# A minibinder interface with an SRPBCC family protein from Massilia

A phenylalanine on a loop of the target, an SRPBCC family protein from Massilia, lay where both helices of a 65-residue minibinder could reach it. Beside it the site continued over a strand, a second loop and a helix bearing both hydrophobic and basic side chains.

Target sequence: MADVELTMTTQVPVSTQEAWAWSTSLQSVRAEMRPLLKLVFPKGMTDIGANTMLGKSLGRCQFLLFGLFPVDMSKLTFTEIVPGHRFVEQSQLLSMHAWRHERVITPAPDGRGALITDHVKFAPRFAAPVVRAMVKLLFAHRHKMLARALGAQPQEIAQNRDGRARRDRSAW

Starting binder sequence: MSKKKKRELKDLDELKEDFEKAFNKEIESLKEKYGEDSEEVKRAKFLREIIDKMFDAAYKAVEKL

In silico complex, binder last:
């Protein structure tokens, strides 16, 4: 099964520093996913920053659909963190052969706030078209939630870059 | 009803609508690829039914807020 790539960008009316602080807070990631997914982070995990161990699992993160149904587990791993700018998560998930998620924070080109861009590359183990659609739905929801939290309307720039195949899923 | 409860229900309504659109689109794609009576379509429809029940459980949990 070929890898699926998705990109989504939202402009928010806050500084890049505020968008970064939002993006690296565990509380904020939970808020982005609620009520679709509840994430149960490893005990003792703190917000992500310059002291986060890279290249090794921070522990197991359980994914509960609607906070009720265990549907996936991630050995949560960050491979790159550039404070104030971007992080890369490349984690082992039960539902995927490969999962890579990059979030990039940049100043908005019109000088009004910041752009939050998610690049997601993944290879589902099963039912790839459905999983692609569900991952797209998850990130669309996340961008709607972060836009509401930070005071903006979501922009839909969900695009499949390696675009011969389109639409699959995640068991989040 | 509280402000938080109303927000949670609205979020679930939006998610359910989005999910129904995405799933219906995928079922139609599977019908074209494998045929309407295929095991692929049958399994997708069964999965849809399970997820609908999971939405029902989510609504019940929010009603208790």
């Amino acid at each position: 099964m070929a890898d699926v790539e998705l990109t989504m960008t939202t402009q928010v009316p806050v500084s890049t520093q505020e968008a970064w602080a939002w993006s690296t807070s565990l509380q904020s990631v939970r808020a982005e996913m609620r009520p679709l997914l509840k994430l149960v982070f490893p005990k003792g995990m703190t917000d992500i920053g310059a002291n986060t161990m890279l290249g090794k699992s921070l522990g197991r993160c359980q994914f509960l659909l609607f906070g009720l149904f265990p549907v996936d587990m991630s050995k949560l791993t960050f491979t790159e963190i550039v404070p104030g700018h971007r992080f890369v998560e490349q984690s082992q998930l039960l539902s995927m052969h490969a999962w890579r998620h990059e979030r990039v924070i940049t100043p908005a080109p019109d000088g009004r706030g910041a752009l939050i861009t998610d690049h997601v590359k993944f290879a589902p183990r099963f039912a790839a078209p459905v999983v692609r659609a569900m991952v797209k739905l998850l990130f669309a929801h996340r961008h709607k939630m972060l836009a509401r939290a930070l005071g903006a309307q979501p922009q839909e720039i969900a695009q499949n870059r390696d675009g011969r195949a389109r639409r699959d899923r995640s068991a989040w | 009803m509280s402000k938080k409860k109303k927000r949670e229900l609205k979020d679930l309504d939006e998610l359910k609508e989005d999910f129904e659109k995405a799933f219906n689109k995928e079922i139609e794609s599977l019908k074209e690829k494998y045929g309407e009576d295929s095991e692929e379509v049958k399994r997708a429809k069964f999965l849809r039914e399970i997820i609908d029940k999971m939405f029902d459980a989510a609504y019940k949990a929010v009603e208790k807020l």

All structures and changes in binding described here came from computation, not experiment. Each design introduced substitutions into the best binder so far, termed the incumbent.

## The surface around target Phe66 and Phe69

The first design, p.Met54Leu, altered a residue of the binder's second helix that rested against target Leu65, Phe69 and the loop phenylalanine, Phe66. Predicted binding was weaker. Leucine kept the same neighbours, so the contacts did not explain the loss, although flexible, unbranched methionine may have fitted between the rings more closely.

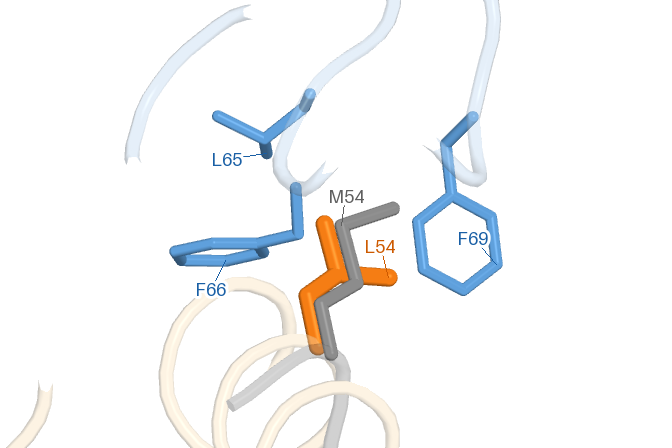
The p.Met54Leu substitution, with the old side chain in gray, the new one in orange, and target Leu65, Phe66 and Phe69 in blue. These views use one predicted model apiece and draw its polar contacts as dashes; a bond that most other predictions lack is treated as absent in the text.

In p.Asp18Ile + p.Met54Leu, the same substitution was joined by one in the first helix, where Asp18 touched target Leu137 and formed a salt bridge with target Lys144. Computed binding went down sharply from that of the starting design, and the binder could not be placed reliably. Since p.Met54Leu alone had cost less, losing the aspartate and its ion pair probably added to the damage.

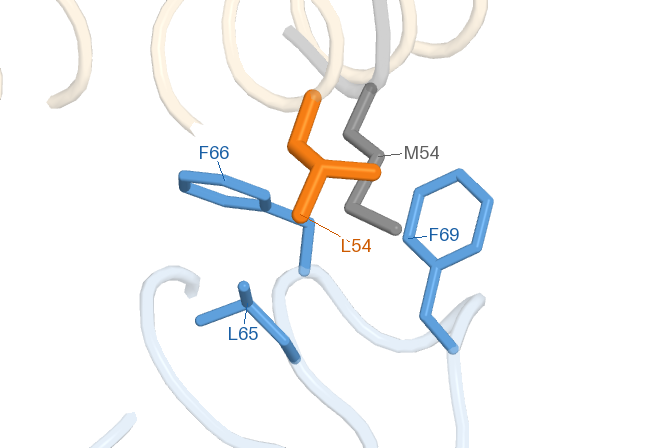
The p.Met54Leu substitution of the paired design, beside target Leu65, Phe66 and Phe69.

The design p.Phe23Gln + p.Met54Arg replaced a ring lying against target Val130, along with the methionine beside target Leu65, Phe66 and Phe69. It was predicted to be very harmful, and no dependable arrangement emerged. Both substitutions brought polar groups to hydrophobic surfaces, and either could have been responsible.

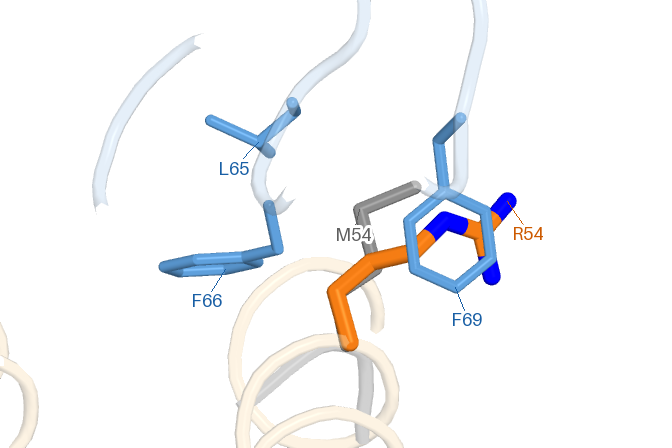
The p.Met54Arg substitution near target Leu65, Phe66 and Phe69, with the variant superposed on the earlier design's pose.

With p.Met54Ile, the methionine facing those same target residues was again exchanged on its own. The modelled interaction got much weaker. Isoleucine retained the local contacts, but binder Leu12 lost touch with target Pro35. Branching close to the backbone may have shifted how the helices sat, consistent with a preference for an unbranched hydrophobic chain here.

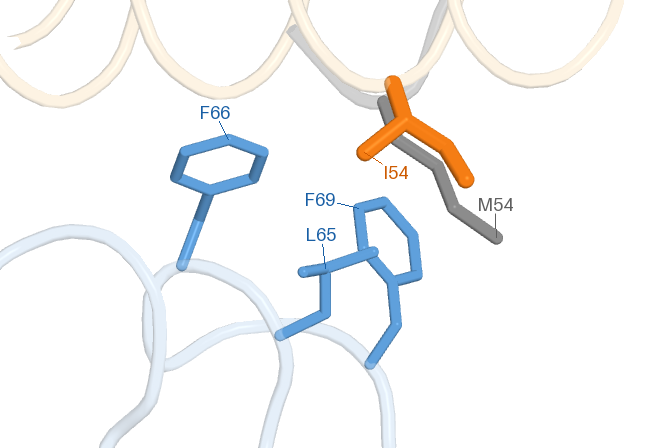
The p.Met54Ile substitution with target Leu65, Phe66 and Phe69.

## The binder's first helix and the adjoining face of the second

The design p.Glu14Trp + p.Phe55Ser changed a glutamate paired with target Lys144 and a phenylalanine in contact with target Phe66. Predicted binding was far weaker, and the binder's position became uncertain. Removing an aromatic partner of target Phe66 was a plausible cause, but could not be separated from the exchange of an acid for a bulky indole.

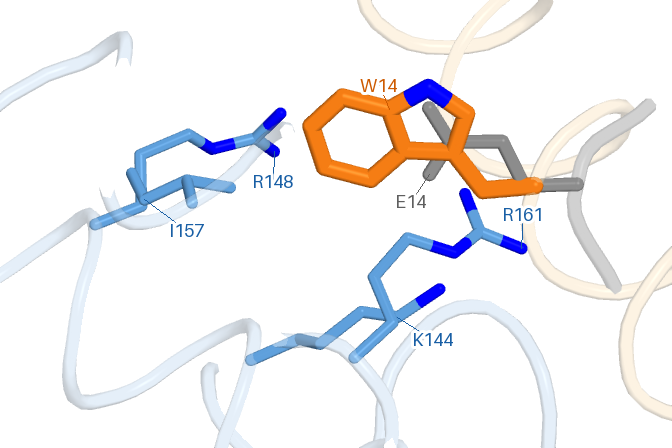
The p.Glu14Trp substitution with target Lys144, Arg148, Ile157 and Arg161.

Binder Leu12, which bridged target Pro35 and Phe66, was the site of p.Leu12Ser. Computed binding fell steeply, leaving no well-defined complex. Small, polar serine presumably could not fill the hydrophobic space between the two target loops.

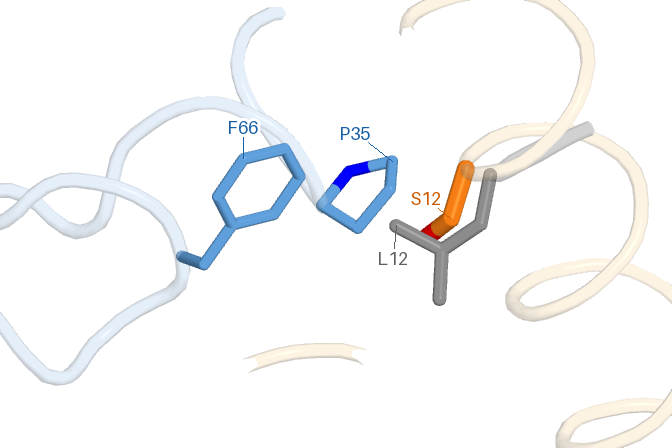
The p.Leu12Ser substitution with target Pro35 and Phe66.

In p.Phe19Gln + p.Ala58Leu, the original phenylalanine had lain against target Met134 and Leu137, and the alanine against target Phe66. The pair was predicted to be strongly harmful, and its contacts could not be assigned with confidence. Glutamine may have covered the target helix poorly, leucine may have crowded the loop, or both.

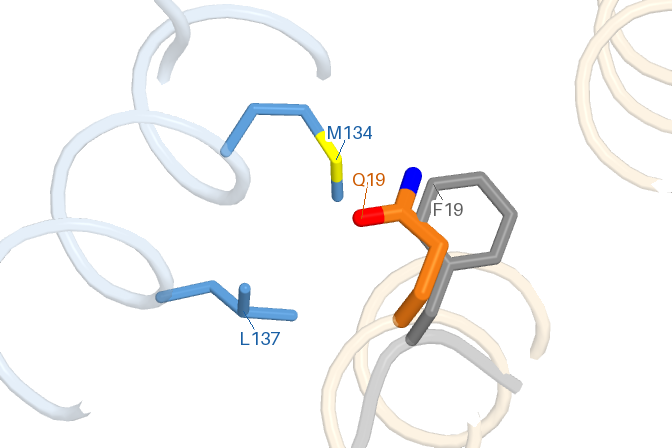
The p.Phe19Gln substitution near target Met134 and Leu137, with the variant superposed on the earlier design's pose.

The design p.Glu14Asp + p.Ala57Ile shortened the acid paired with target Lys144 and enlarged an alanine touching target Phe69. Computed binding went up, and this design became the incumbent. Asp14 made no persistent contact, while Ile57 stayed against target Phe69. Fuller coverage of that ring seemed the likelier explanation, although neither substitution was tested alone. The salt bridge at binder position 14 appeared dispensable in this setting.

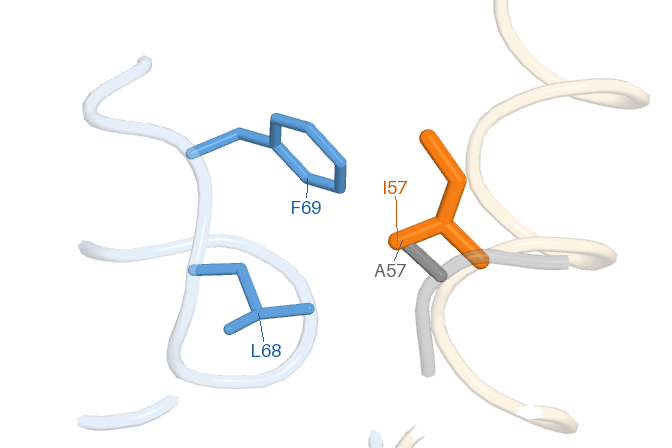
The p.Ala57Ile substitution with target Leu68 and Phe69.

## The margins of the interface

The substitution p.Ile50Glu affected a second-helix residue with no lasting target contact. Predicted binding was weaker than for the incumbent. Glutamate also stayed clear of the target, but binder Leu47 lost its contact with target Val130, suggesting that the new charge indirectly disturbed the packing of the helix.

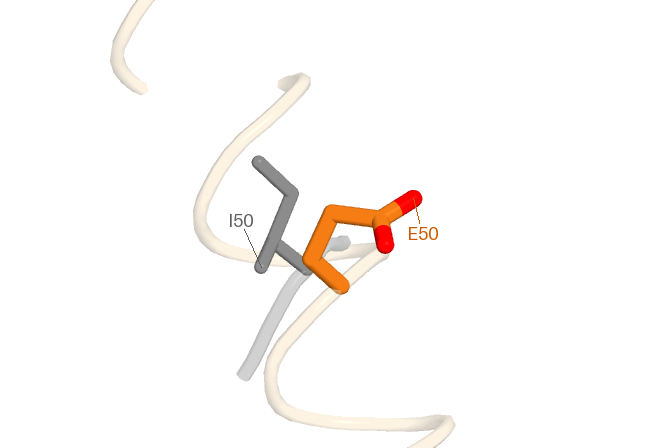
The p.Ile50Glu substitution, with no target residue near enough to be drawn.

In p.Arg7His, the arginine being replaced lay against target Arg148 despite their shared positive charge. The modelled interaction got weaker. Histidine did not consistently reach the target, so any relief from repulsion was apparently outweighed by losing the longer side chain.

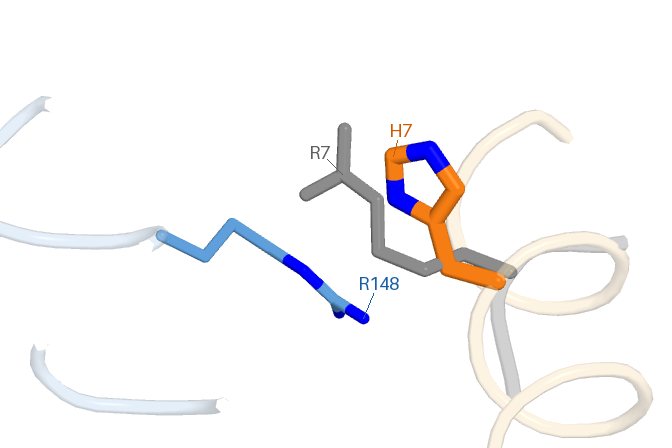
The p.Arg7His substitution with target Arg148.

## The target helix from Pro129 to Leu137

The design p.Leu47His + p.Leu65Arg changed a leucine touching target Val130 and the binder's own C-terminal leucine, which had no regular target partner. It was predicted to be helpful, and both substitutions were carried forward. His47 reached target Ala127 as well as Val130, and binder Ala44 met target Pro129, although binder Arg7 no longer rested on target Arg148. Arg65 sat near the like charge of target Arg34. The broader contact around histidine was thus the more plausible source of the gain, though it was not isolated.

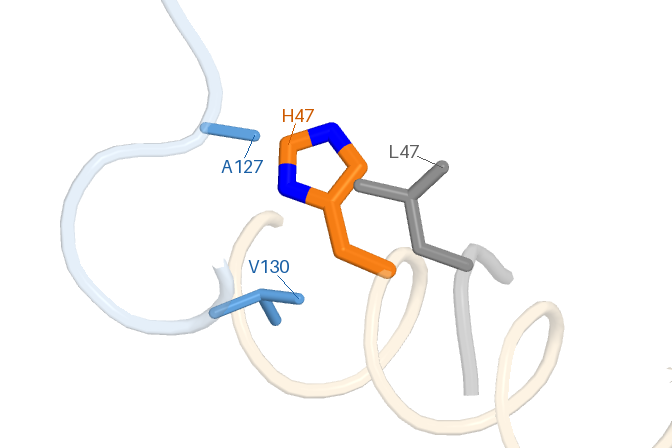
The p.Leu47His substitution with target Ala127 and Val130.

Next came p.Phe19Tyr + p.Ile51Thr. In the incumbent, the phenylalanine covered target Ala133, Met134 and Leu137, and the isoleucine touched target Val130. Computed binding went down. Tyrosine kept the ring's partners, whereas threonine contacted target Met134 in place of Val130. Each introduced a hydroxyl group that may have been costly to bury against this nonpolar surface.

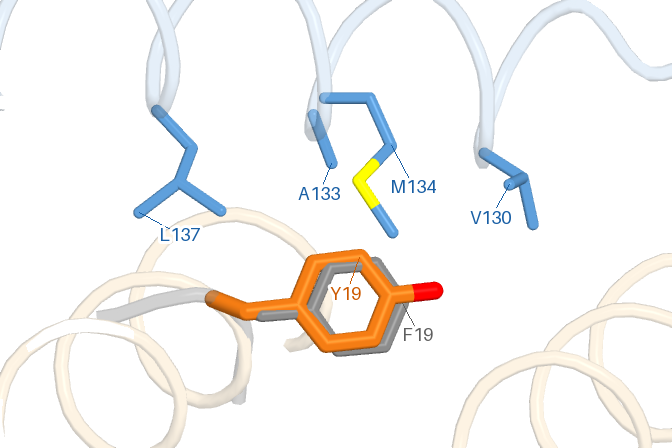
The p.Phe19Tyr substitution with target Val130, Ala133, Met134 and Leu137.

The substitution p.Ala44Val enlarged the alanine beside target Pro129. It was predicted to be harmless but of no clear benefit, and the incumbent was retained. Valine additionally reached target Val130, while contacts elsewhere were redistributed: binder Phe23 gained target Ala133, for example, but binder Phe19 lost target Ala133 and Met134. Such gains and losses may have cancelled.

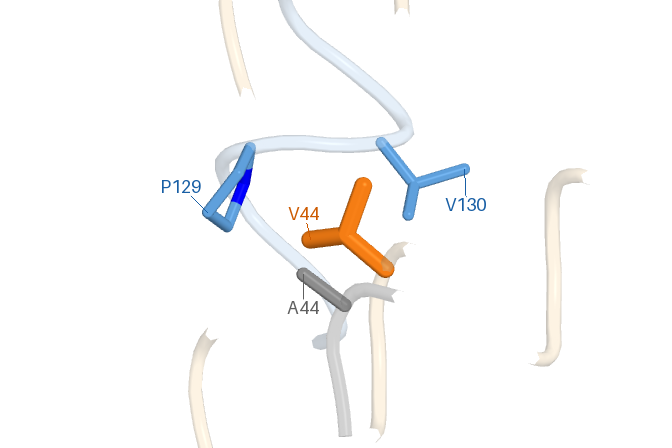
The p.Ala44Val substitution with target Pro129 and Val130.

In p.Ala22Leu, the original alanine touched only target Ala133. The modelled interaction got stronger, making this design the incumbent. Leucine extended across target Ala133, Lys136 and Leu137, probably burying more nonpolar surface, including the aliphatic stem of the lysine.

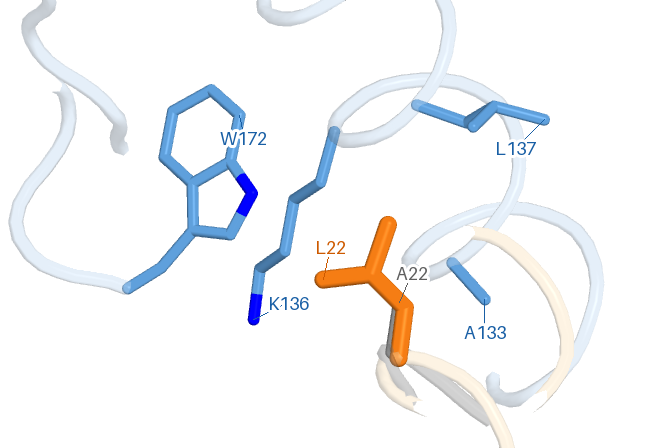
The p.Ala22Leu substitution with target Ala133, Lys136, Leu137 and Trp172.

The design p.Leu22Val then shortened the side chain spanning those target residues. Predicted binding was essentially unchanged, and leucine was kept. Valine held target Ala133 and Lys136 but not Leu137, while binder Phe19 gained target Val130 and binder Phe23 gained target Ala133. The neighbouring rings may have compensated for its shorter reach.

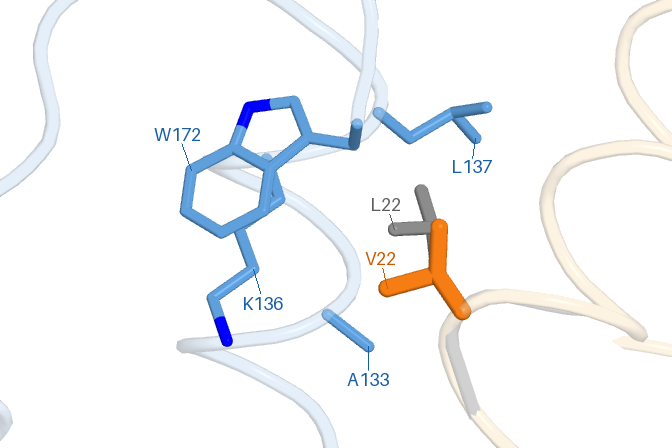
The p.Leu22Val substitution with target Ala133, Lys136, Leu137 and Trp172.

In p.Leu22Pro + p.His47Leu, the leucine over target Ala133, Lys136 and Leu137 was replaced together with the histidine at target Ala127 and Val130. Predicted binding was much weaker. Neither new residue maintained a target contact; binder Phe19 also lost target Ala133, and binder Glu26 no longer lay against target Pro129 and Arg132. Proline, which lacks a backbone amide hydrogen, probably distorted the first helix, although the reversion at position 47 may have contributed.

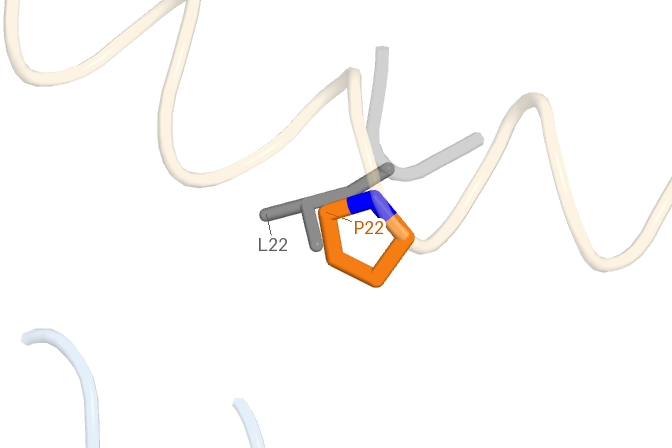
The p.Leu22Pro substitution, with the old binder superposed on the new pose and no target residue near enough to be drawn.

## The interface as a whole

The best design overall carried p.Glu14Asp + p.Ala22Leu + p.Leu47His + p.Ala57Ile + p.Leu65Arg. Its predicted binding was far stronger than that of the starting binder, and its interface was modelled with confidence.

Final binder sequence: MSKKKKRELKDLDDLKEDFEKLFNKEIESLKEKYGEDSEEVKRAKFHREIIDKMFDIAYKAVEKR

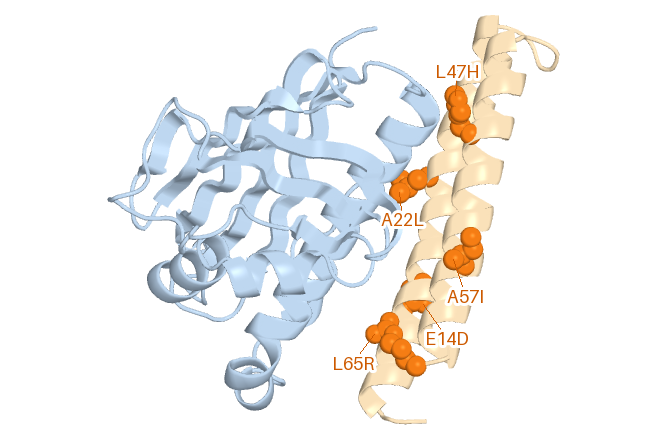
The whole final complex, with the target in pale blue, the binder in pale orange and side chains that differ from the start as orange spheres.

The predictions favored a continuous hydrophobic face across both binder helices. Around target Pro35, Phe66 and Phe69, the clearest preferences were for leucine at binder position 12 and methionine at 54. Binder Phe55, Ile57 and a small Ala58 completed this patch, though their support came only from paired substitutions. Along the target helix, a medium aliphatic residue, leucine or valine, was favored at binder position 22. Paired designs also pointed to keeping binder Phe19, Phe23, His47 and Ile51.

At the rim, the predictions favored keeping binder Arg7 and tolerated a shorter acid at position 14. Binder Asp11 paired with target Arg148, Asp18 with target Lys144, and Glu26 with target Arg132 and Lys136. Of these three acids only Asp18 was varied, and the centrally placed binder Leu15 also went untested. The models argued against replacing the nonpolar side chains at binder positions 12, 19, 23, 51, 54 and 55 with polar ones, and against branching at 54, an acid at 50 and proline within the first helix.